Scientist: The target is a bacterial putative restriction endonuclease domain-containing protein, and the design is a 63-residue minibinder.

Target: MSTVAEARQVWTEAELQALPEDGFMHEVVNGELVMSPKNDPFHGDICTQLTSALLASARKQRLGAVWDSSTGFWMKNRNCRAPGISFISKERLQAAGFKRSTRRFFPGAPDLAVEILSPNNTRREIDERLKDFFESGAKLAWIIDPSAQRVEICHSLTQRKLVGSGGFLEGEDLLPGFRFPIADLFKEWEWE

Starting design: MIDSDELFQIFYEKVFGNKEISKEFQKFFNKQAKKVRKNSKSLKEFKEKYLKLYEKFLKKIEK

A model of the two together, with the target as the first chain:
Amino acid sequence: MSTVAEARQVWTEAELQALPEDGFMHEVVNGELVMSPKNDPFHGDICTQLTSALLASARKQRLGAVWDSSTGFWMKNRNCRAPGISFISKERLQAAGFKRSTRRFFPGAPDLAVEILSPNNTRREIDERLKDFFESGAKLAWIIDPSAQRVEICHSLTQRKLVGSGGFLEGEDLLPGFRFPIADLFKEWEWE
Amino acid sequence: MIDSDELFQIFYEKVFGNKEISKEFQKFFNKQAKKVRKNSKSLKEFKEKYLKLYEKFLKKIEK
């Protein structure tokens, strides 16, 4: 019995890599190309702060790779997701045969997926992303809500905990010793 | 013909600034992009026709 023909995706990795530079962000969800506008500077600042801190921790301890939102990940259901920030352990990179020179999307979800909410995201869309991540090998996810100034820390689709700005993002077993004050994500710039 | 930078600025304002229009865009684009992909004979032809879909959609929603 062939079920592949009915589930056949429209978008391949080669086709995704051939997309012209059109200024939008692209993912594949249920066989469809999903396009979104670029994010605002507030979103970008949060991404940069947290990426920098995660990268520093991962490199200091030689734990794995930290990638930005331009990186594609193939889910088990053949969706292609590009989380805002990702951490992939060196063990998973090695098992997948990934080197610094590798020029393909990563097979599976990152070990840590970080999403920063924008005004356009719905709760349903976020839940669908989390489902993809945890079904495809993610161990931890952070959903950062700038408007509510809090984070949802997720260990599965059903194991989720809201943590306010007085708390911390912690790397747990993935990034031992990593601890980032949630309030720092939302602080105004200090130039003086 | 609008240059590409100006086109995308108008698109950001008119389409992604309106949730219902943005949903219409996603449906339109996926249908047309699949058609363009299937019918294009080269990567160059695909890229050119793909980019024109933005203009085509803006014309579709004009009064």

How does the design sit on the target?

Colleague: It has three helices, but the model cannot place it with any confidence. All structures and outcomes here come from prediction, not measurement.

Scientist: The first trial is L43→F, in the binder's third helix, where the leucine has no reliable contacts. What happens?

Colleague: The ranking is essentially unchanged. The placement stays uncertain, and we keep the starting design.

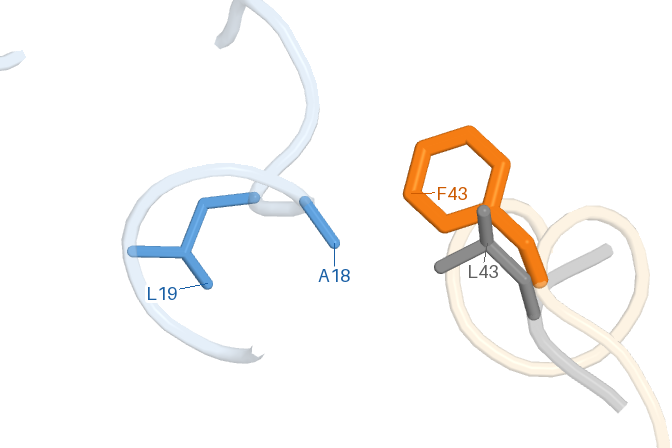
L43→F near target A18 and L19, with the old side chain gray, the new one orange and target residues blue. The close-ups each come from a single predicted structure, whose polar contacts are dashed; the text goes by what most predictions agree on, which may be fewer bonds.

Scientist: What about R37→E, which reverses a charge in the second helix? The arginine has no established partner either.

Colleague: It ranks worse and is dropped. With neither version confidently placed, contacts cannot tell us why.

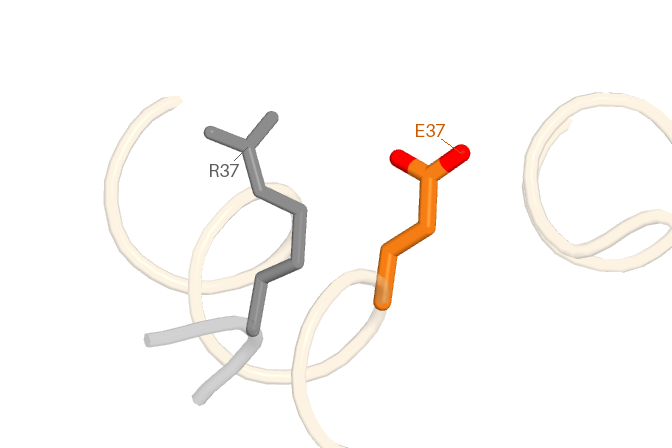
R37→E, with the old binder laid onto the new pose and no target residue close enough to draw.

Scientist: Next is A33→I, at another second-helix position with no defined contacts.

Colleague: That is predicted to strengthen binding greatly, and it becomes the running best. The binder now settles into a pose, with I33 against target W11. The larger, branched side chain probably gives the tryptophan ring a better hydrophobic surface to rest on.

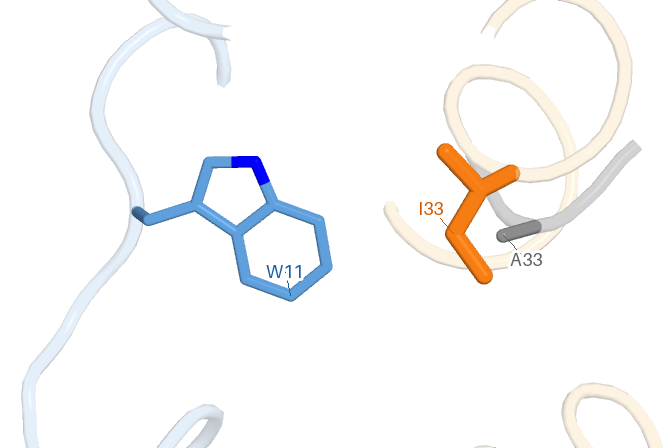
A33→I beside target W11.

Scientist: Now F11→W, F16→Y, N30→S and R37→E together. Binder F11 touches target F24, while F16 lies against target F24, M35, S36 and P37. Binder N30 contacts target E32 and hydrogen-bonds to the L33 backbone. R37 rests on target W11, hydrogen-bonds to the V10 backbone and forms a salt bridge with E15.

Colleague: The predicted effect is strongly negative, so none is kept. The defined pose disappears. Glutamate at 37 would plausibly repel target E15, but the other substitutions may share the blame.

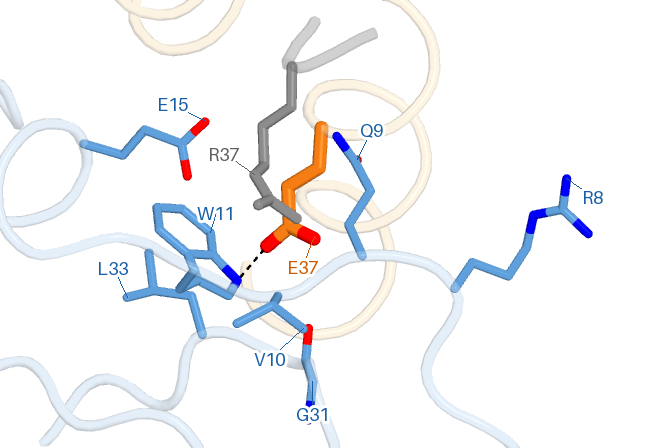
R37→E amid target residues including V10, W11 and E15.

Scientist: How about F29→L with L51→I? Binder F29, in the second helix, touches target M35, and L51, in the third, touches target P20.

Colleague: The pair is computed to be favorable and joins the running best. Both keep their partners, and binder F8 gains contact with target P20, E21 and D22. The new shapes may let the first helix settle against that loop, though neither substitution can be credited alone.

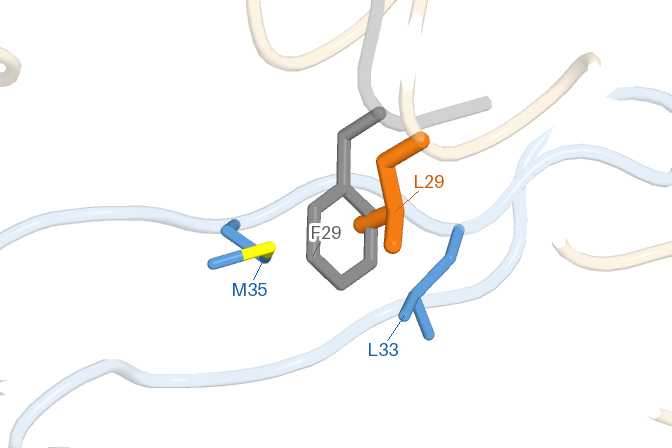
F29→L near target L33 and M35.

Scientist: Then Y12→Q and K38→E. The first-helix tyrosine lies on target F24 and P37, while the second-helix lysine has no lasting target contact.

Colleague: The ranking hardly moves, and the running best stands. Q12 only grazes target D22 and G23, and E38 finds no partner. The tyrosine's packing appears dispensable.

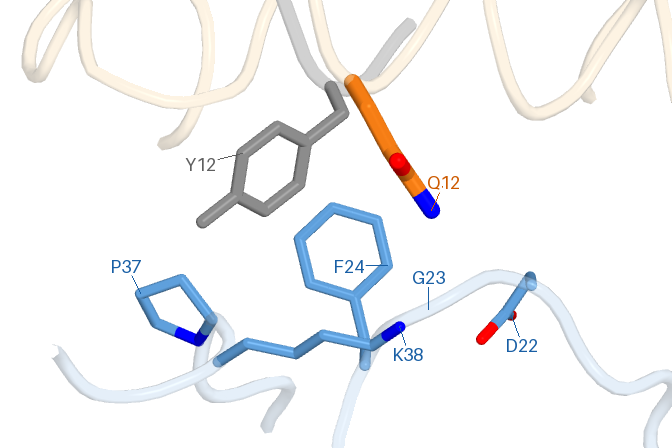
Y12→Q near target D22, G23, F24 and P37.

Scientist: Suppose we combine Y12→R, I33→A, L43→V and K47→M. Binder Y12 still touches target F24 and P37, and I33 touches W11. In the third helix, L43 covers target A14, E15 and A18, and K47 meets P20.

Colleague: This is predicted to weaken binding and is set aside. R12 hydrogen-bonds to the target D22 backbone, A33 still touches W11, V43 loses A18, and M47 shifts to A18 and L19. Binder N30 gains packing on target L33, but F46, Y50 and Y54 lose target L19, L33 and M35, respectively. Returning to alanine at 33 is a likely contributor, given its earlier showing.

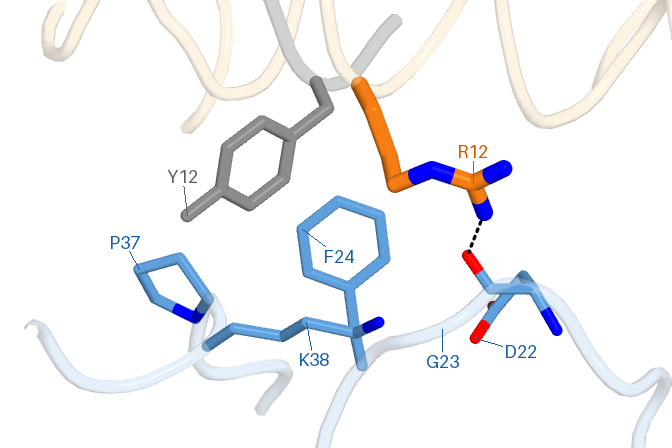
Y12→R near target D22, F24 and P37.

Scientist: What of Y12→Q, S22→V, Q26→N and K47→R? Binder Y12 and K47 sit as before. In the second helix, S22 has no consistent partner, and Q26 hydrogen-bonds to the target M35 backbone.

Colleague: It ranks better, and all four are carried forward. Q12 hydrogen-bonds to the target D22 backbone, and V22 rests on target P37. N26 keeps the backbone bond and also packs against M35. R47 retains target P20 and adds bonds to the A18 and L19 backbone. Binder F16, K19 and F25 gain target G23, N120 and F24, respectively, while Y54 loses M35. The added hydrophobic contact and hydrogen bonds may both help, but their shares cannot be separated.

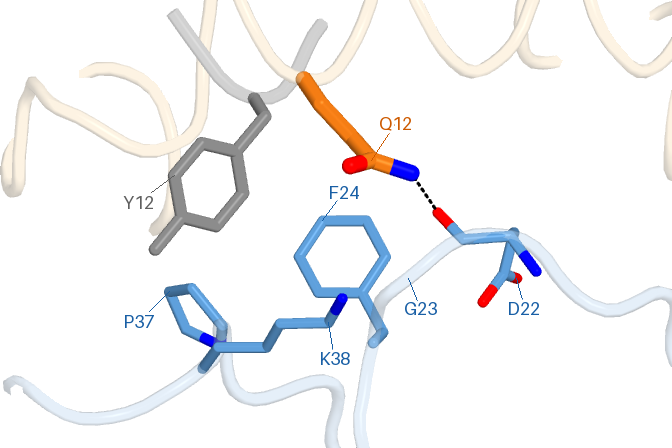
Y12→Q alongside target D22, F24, P37 and K38.

Scientist: Next come F25→P, L29→F, R37→H and R47→L. Binder F25 touches target F24 and M35, and L29 touches L33 and M35. R37 engages target V10, W11 and E15, and R47 engages A18, L19 and P20.

Colleague: The set is computed to be highly unfavorable and is discarded. The model can no longer place the binder reliably. Proline may disrupt the second helix, and replacing both arginines probably sacrifices their polar bonds. Any of these could contribute.

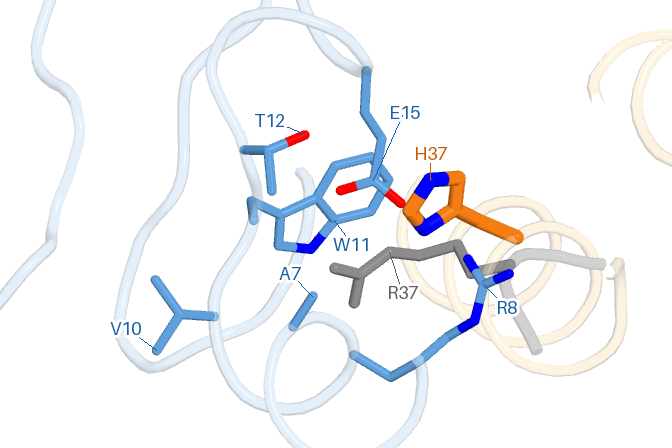
R37→H near target V10, W11 and E15, with the variant laid onto the earlier design's pose.

Scientist: And F46→G alone? This third-helix phenylalanine contacts target W11, E15 and L19.

Colleague: It ranks far worse, so F46 stays. Glycine merely brushes target A18. The first helix's contacts also shift: binder Q12 trades target D22 for F24 and K38, and F8 loses E21. Binder F16 loses target G23 too. Removing the ring probably leaves a hydrophobic cavity, and glycine may loosen the helix.

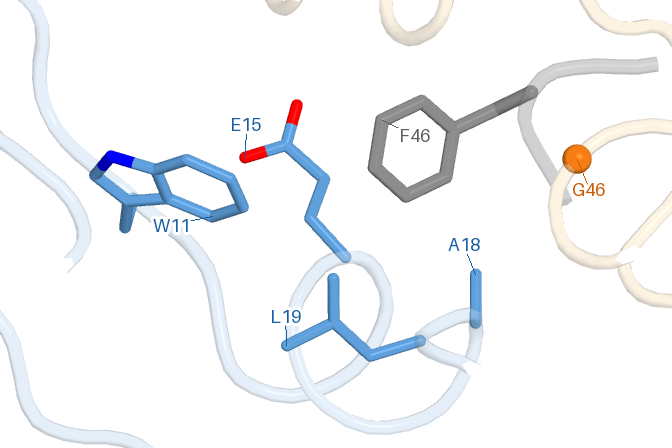
F46→G among target W11, E15, A18 and L19.

Scientist: Further along that helix is Y54→H. The tyrosine hydrogen-bonds to target D22 and lies against D22 and F24.

Colleague: The predicted effect is positive, making this the running best. H54 gives up target F24 but keeps both interactions with D22. Binder Y50 now packs on D22 and hydrogen-bonds to target H26. Perhaps the smaller ring leaves Y50 room while still satisfying the aspartate.

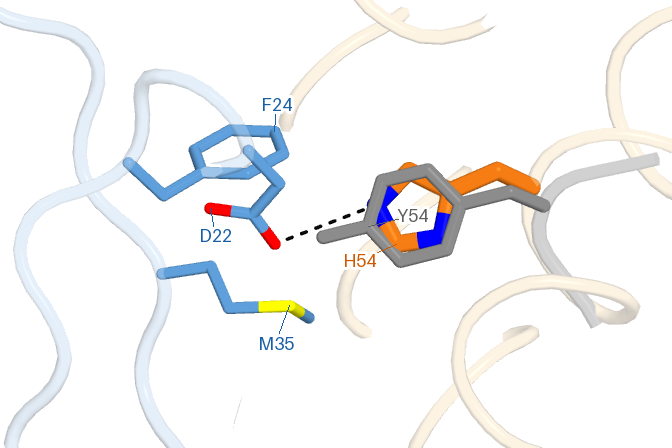
Y54→H near target D22, F24 and M35.

Scientist: What about F8→Y, N26→M, I33→Q and I51→L? Binder F8 lies along target P20, E21 and D22, and N26 bonds to and packs against M35. I33 touches target W11, and I51 touches P20.

Colleague: Predicted binding weakens sharply, and none is retained. Y8 moves to target D22, G23 and K38, and M26 scarcely reaches M35. Q33 and L51 keep their partners. Binder Q12 and Y50 lose their bonds to target D22, though Y50 gains L33. Lost hydrogen bonds and a polar side chain against W11 are plausible causes, but neither is isolated.

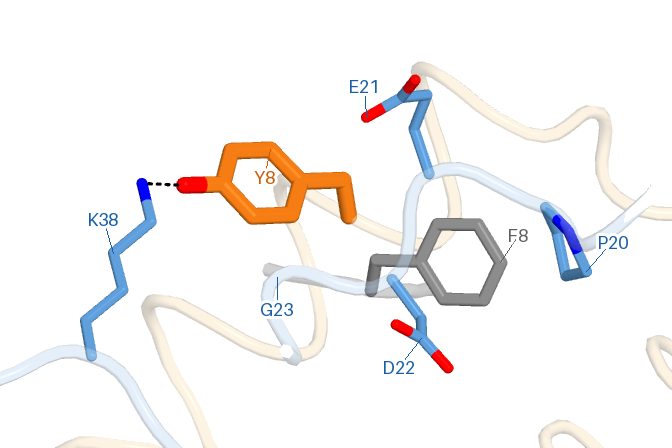
F8→Y near target P20, E21, D22, G23 and K38.

Scientist: How does L29→M fare, where the leucine touches target M35?

Colleague: It ranks about level, so leucine stays. Methionine keeps that contact, although binder Y50 stops packing on target D22. Either aliphatic side chain seems to fit.

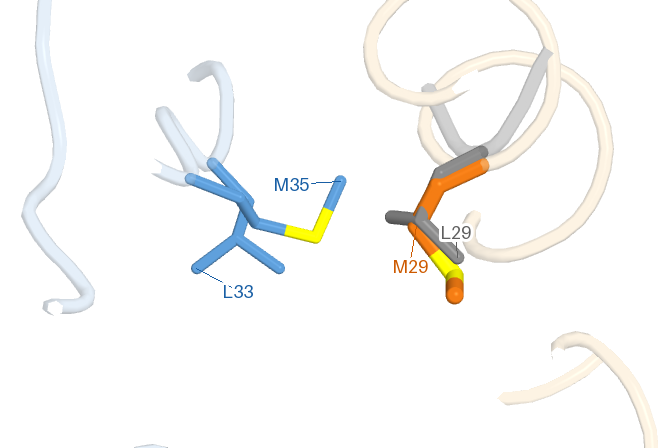
L29→M beside target L33 and M35.

Scientist: And K19→E? That second-helix lysine touches target N120.

Colleague: The predicted effect is neutral, and lysine remains. Glutamate also touches N120, suggesting that charge matters little here.

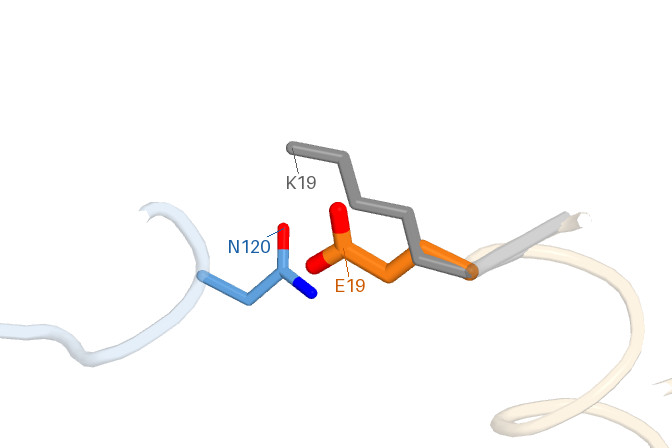
K19→E beside target N120.

Scientist: What does K38→E do by itself, given that the lysine has no persistent partner?

Colleague: It leaves the ranking about the same and is not adopted. Glutamate makes no stable contact either, which probably explains the tolerance.

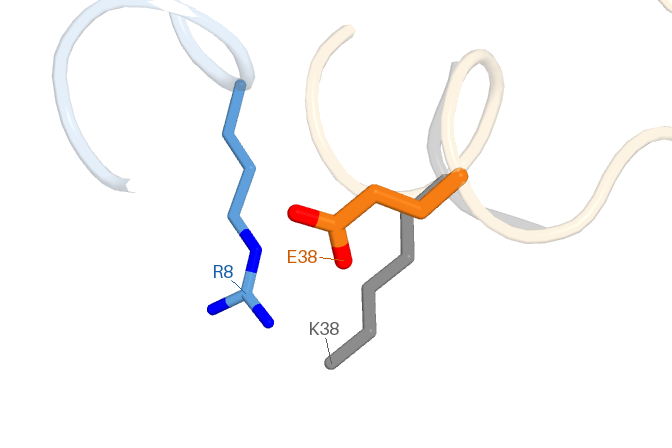
K38→E near target R8.

Scientist: Which design is best overall?

Colleague: The one carrying Y12→Q, S22→V, Q26→N, F29→L, A33→I, K47→R, L51→I and Y54→H. It ranks far better than the start and has a confidently predicted interface.

Final design: MIDSDELFQIFQEKVFGNKEIVKEFNKFLNKQIKKVRKNSKSLKEFREKYIKLHEKFLKKIEK

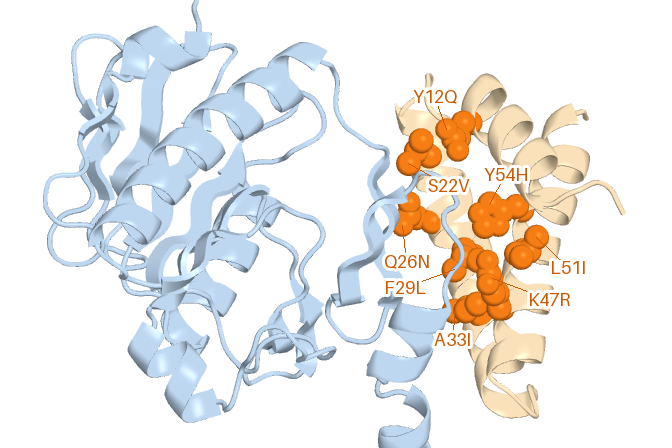
The final complex, with the target pale blue, the binder pale orange and side chains differing from the start as orange spheres.

Scientist: So what does this target want from a binder?

Colleague: The predictions favor hydrophobic cover around target W11 and L19, with isoleucine at binder 33 and a large ring at 46. They also favor histidine over tyrosine at 54, beside Y50, facing target D22. Single substitutions support those three choices.

Support for the rest comes largely from grouped substitutions and modelled contacts. Binder F11, F16, V22, F25 and leucine or methionine at 29 cover the target's F24, M35 and P37 patch, while F8 and I51 meet P20. Binder Q12, N26, N30 and R37 hydrogen-bond to exposed target backbone, and R37 also pairs with target E15.

The predictions argue against shrinking binder 33 or 46 and against an acidic residue at 37, and proline within the second helix looks risky. Binder 19 and 38 appear to accept either charge.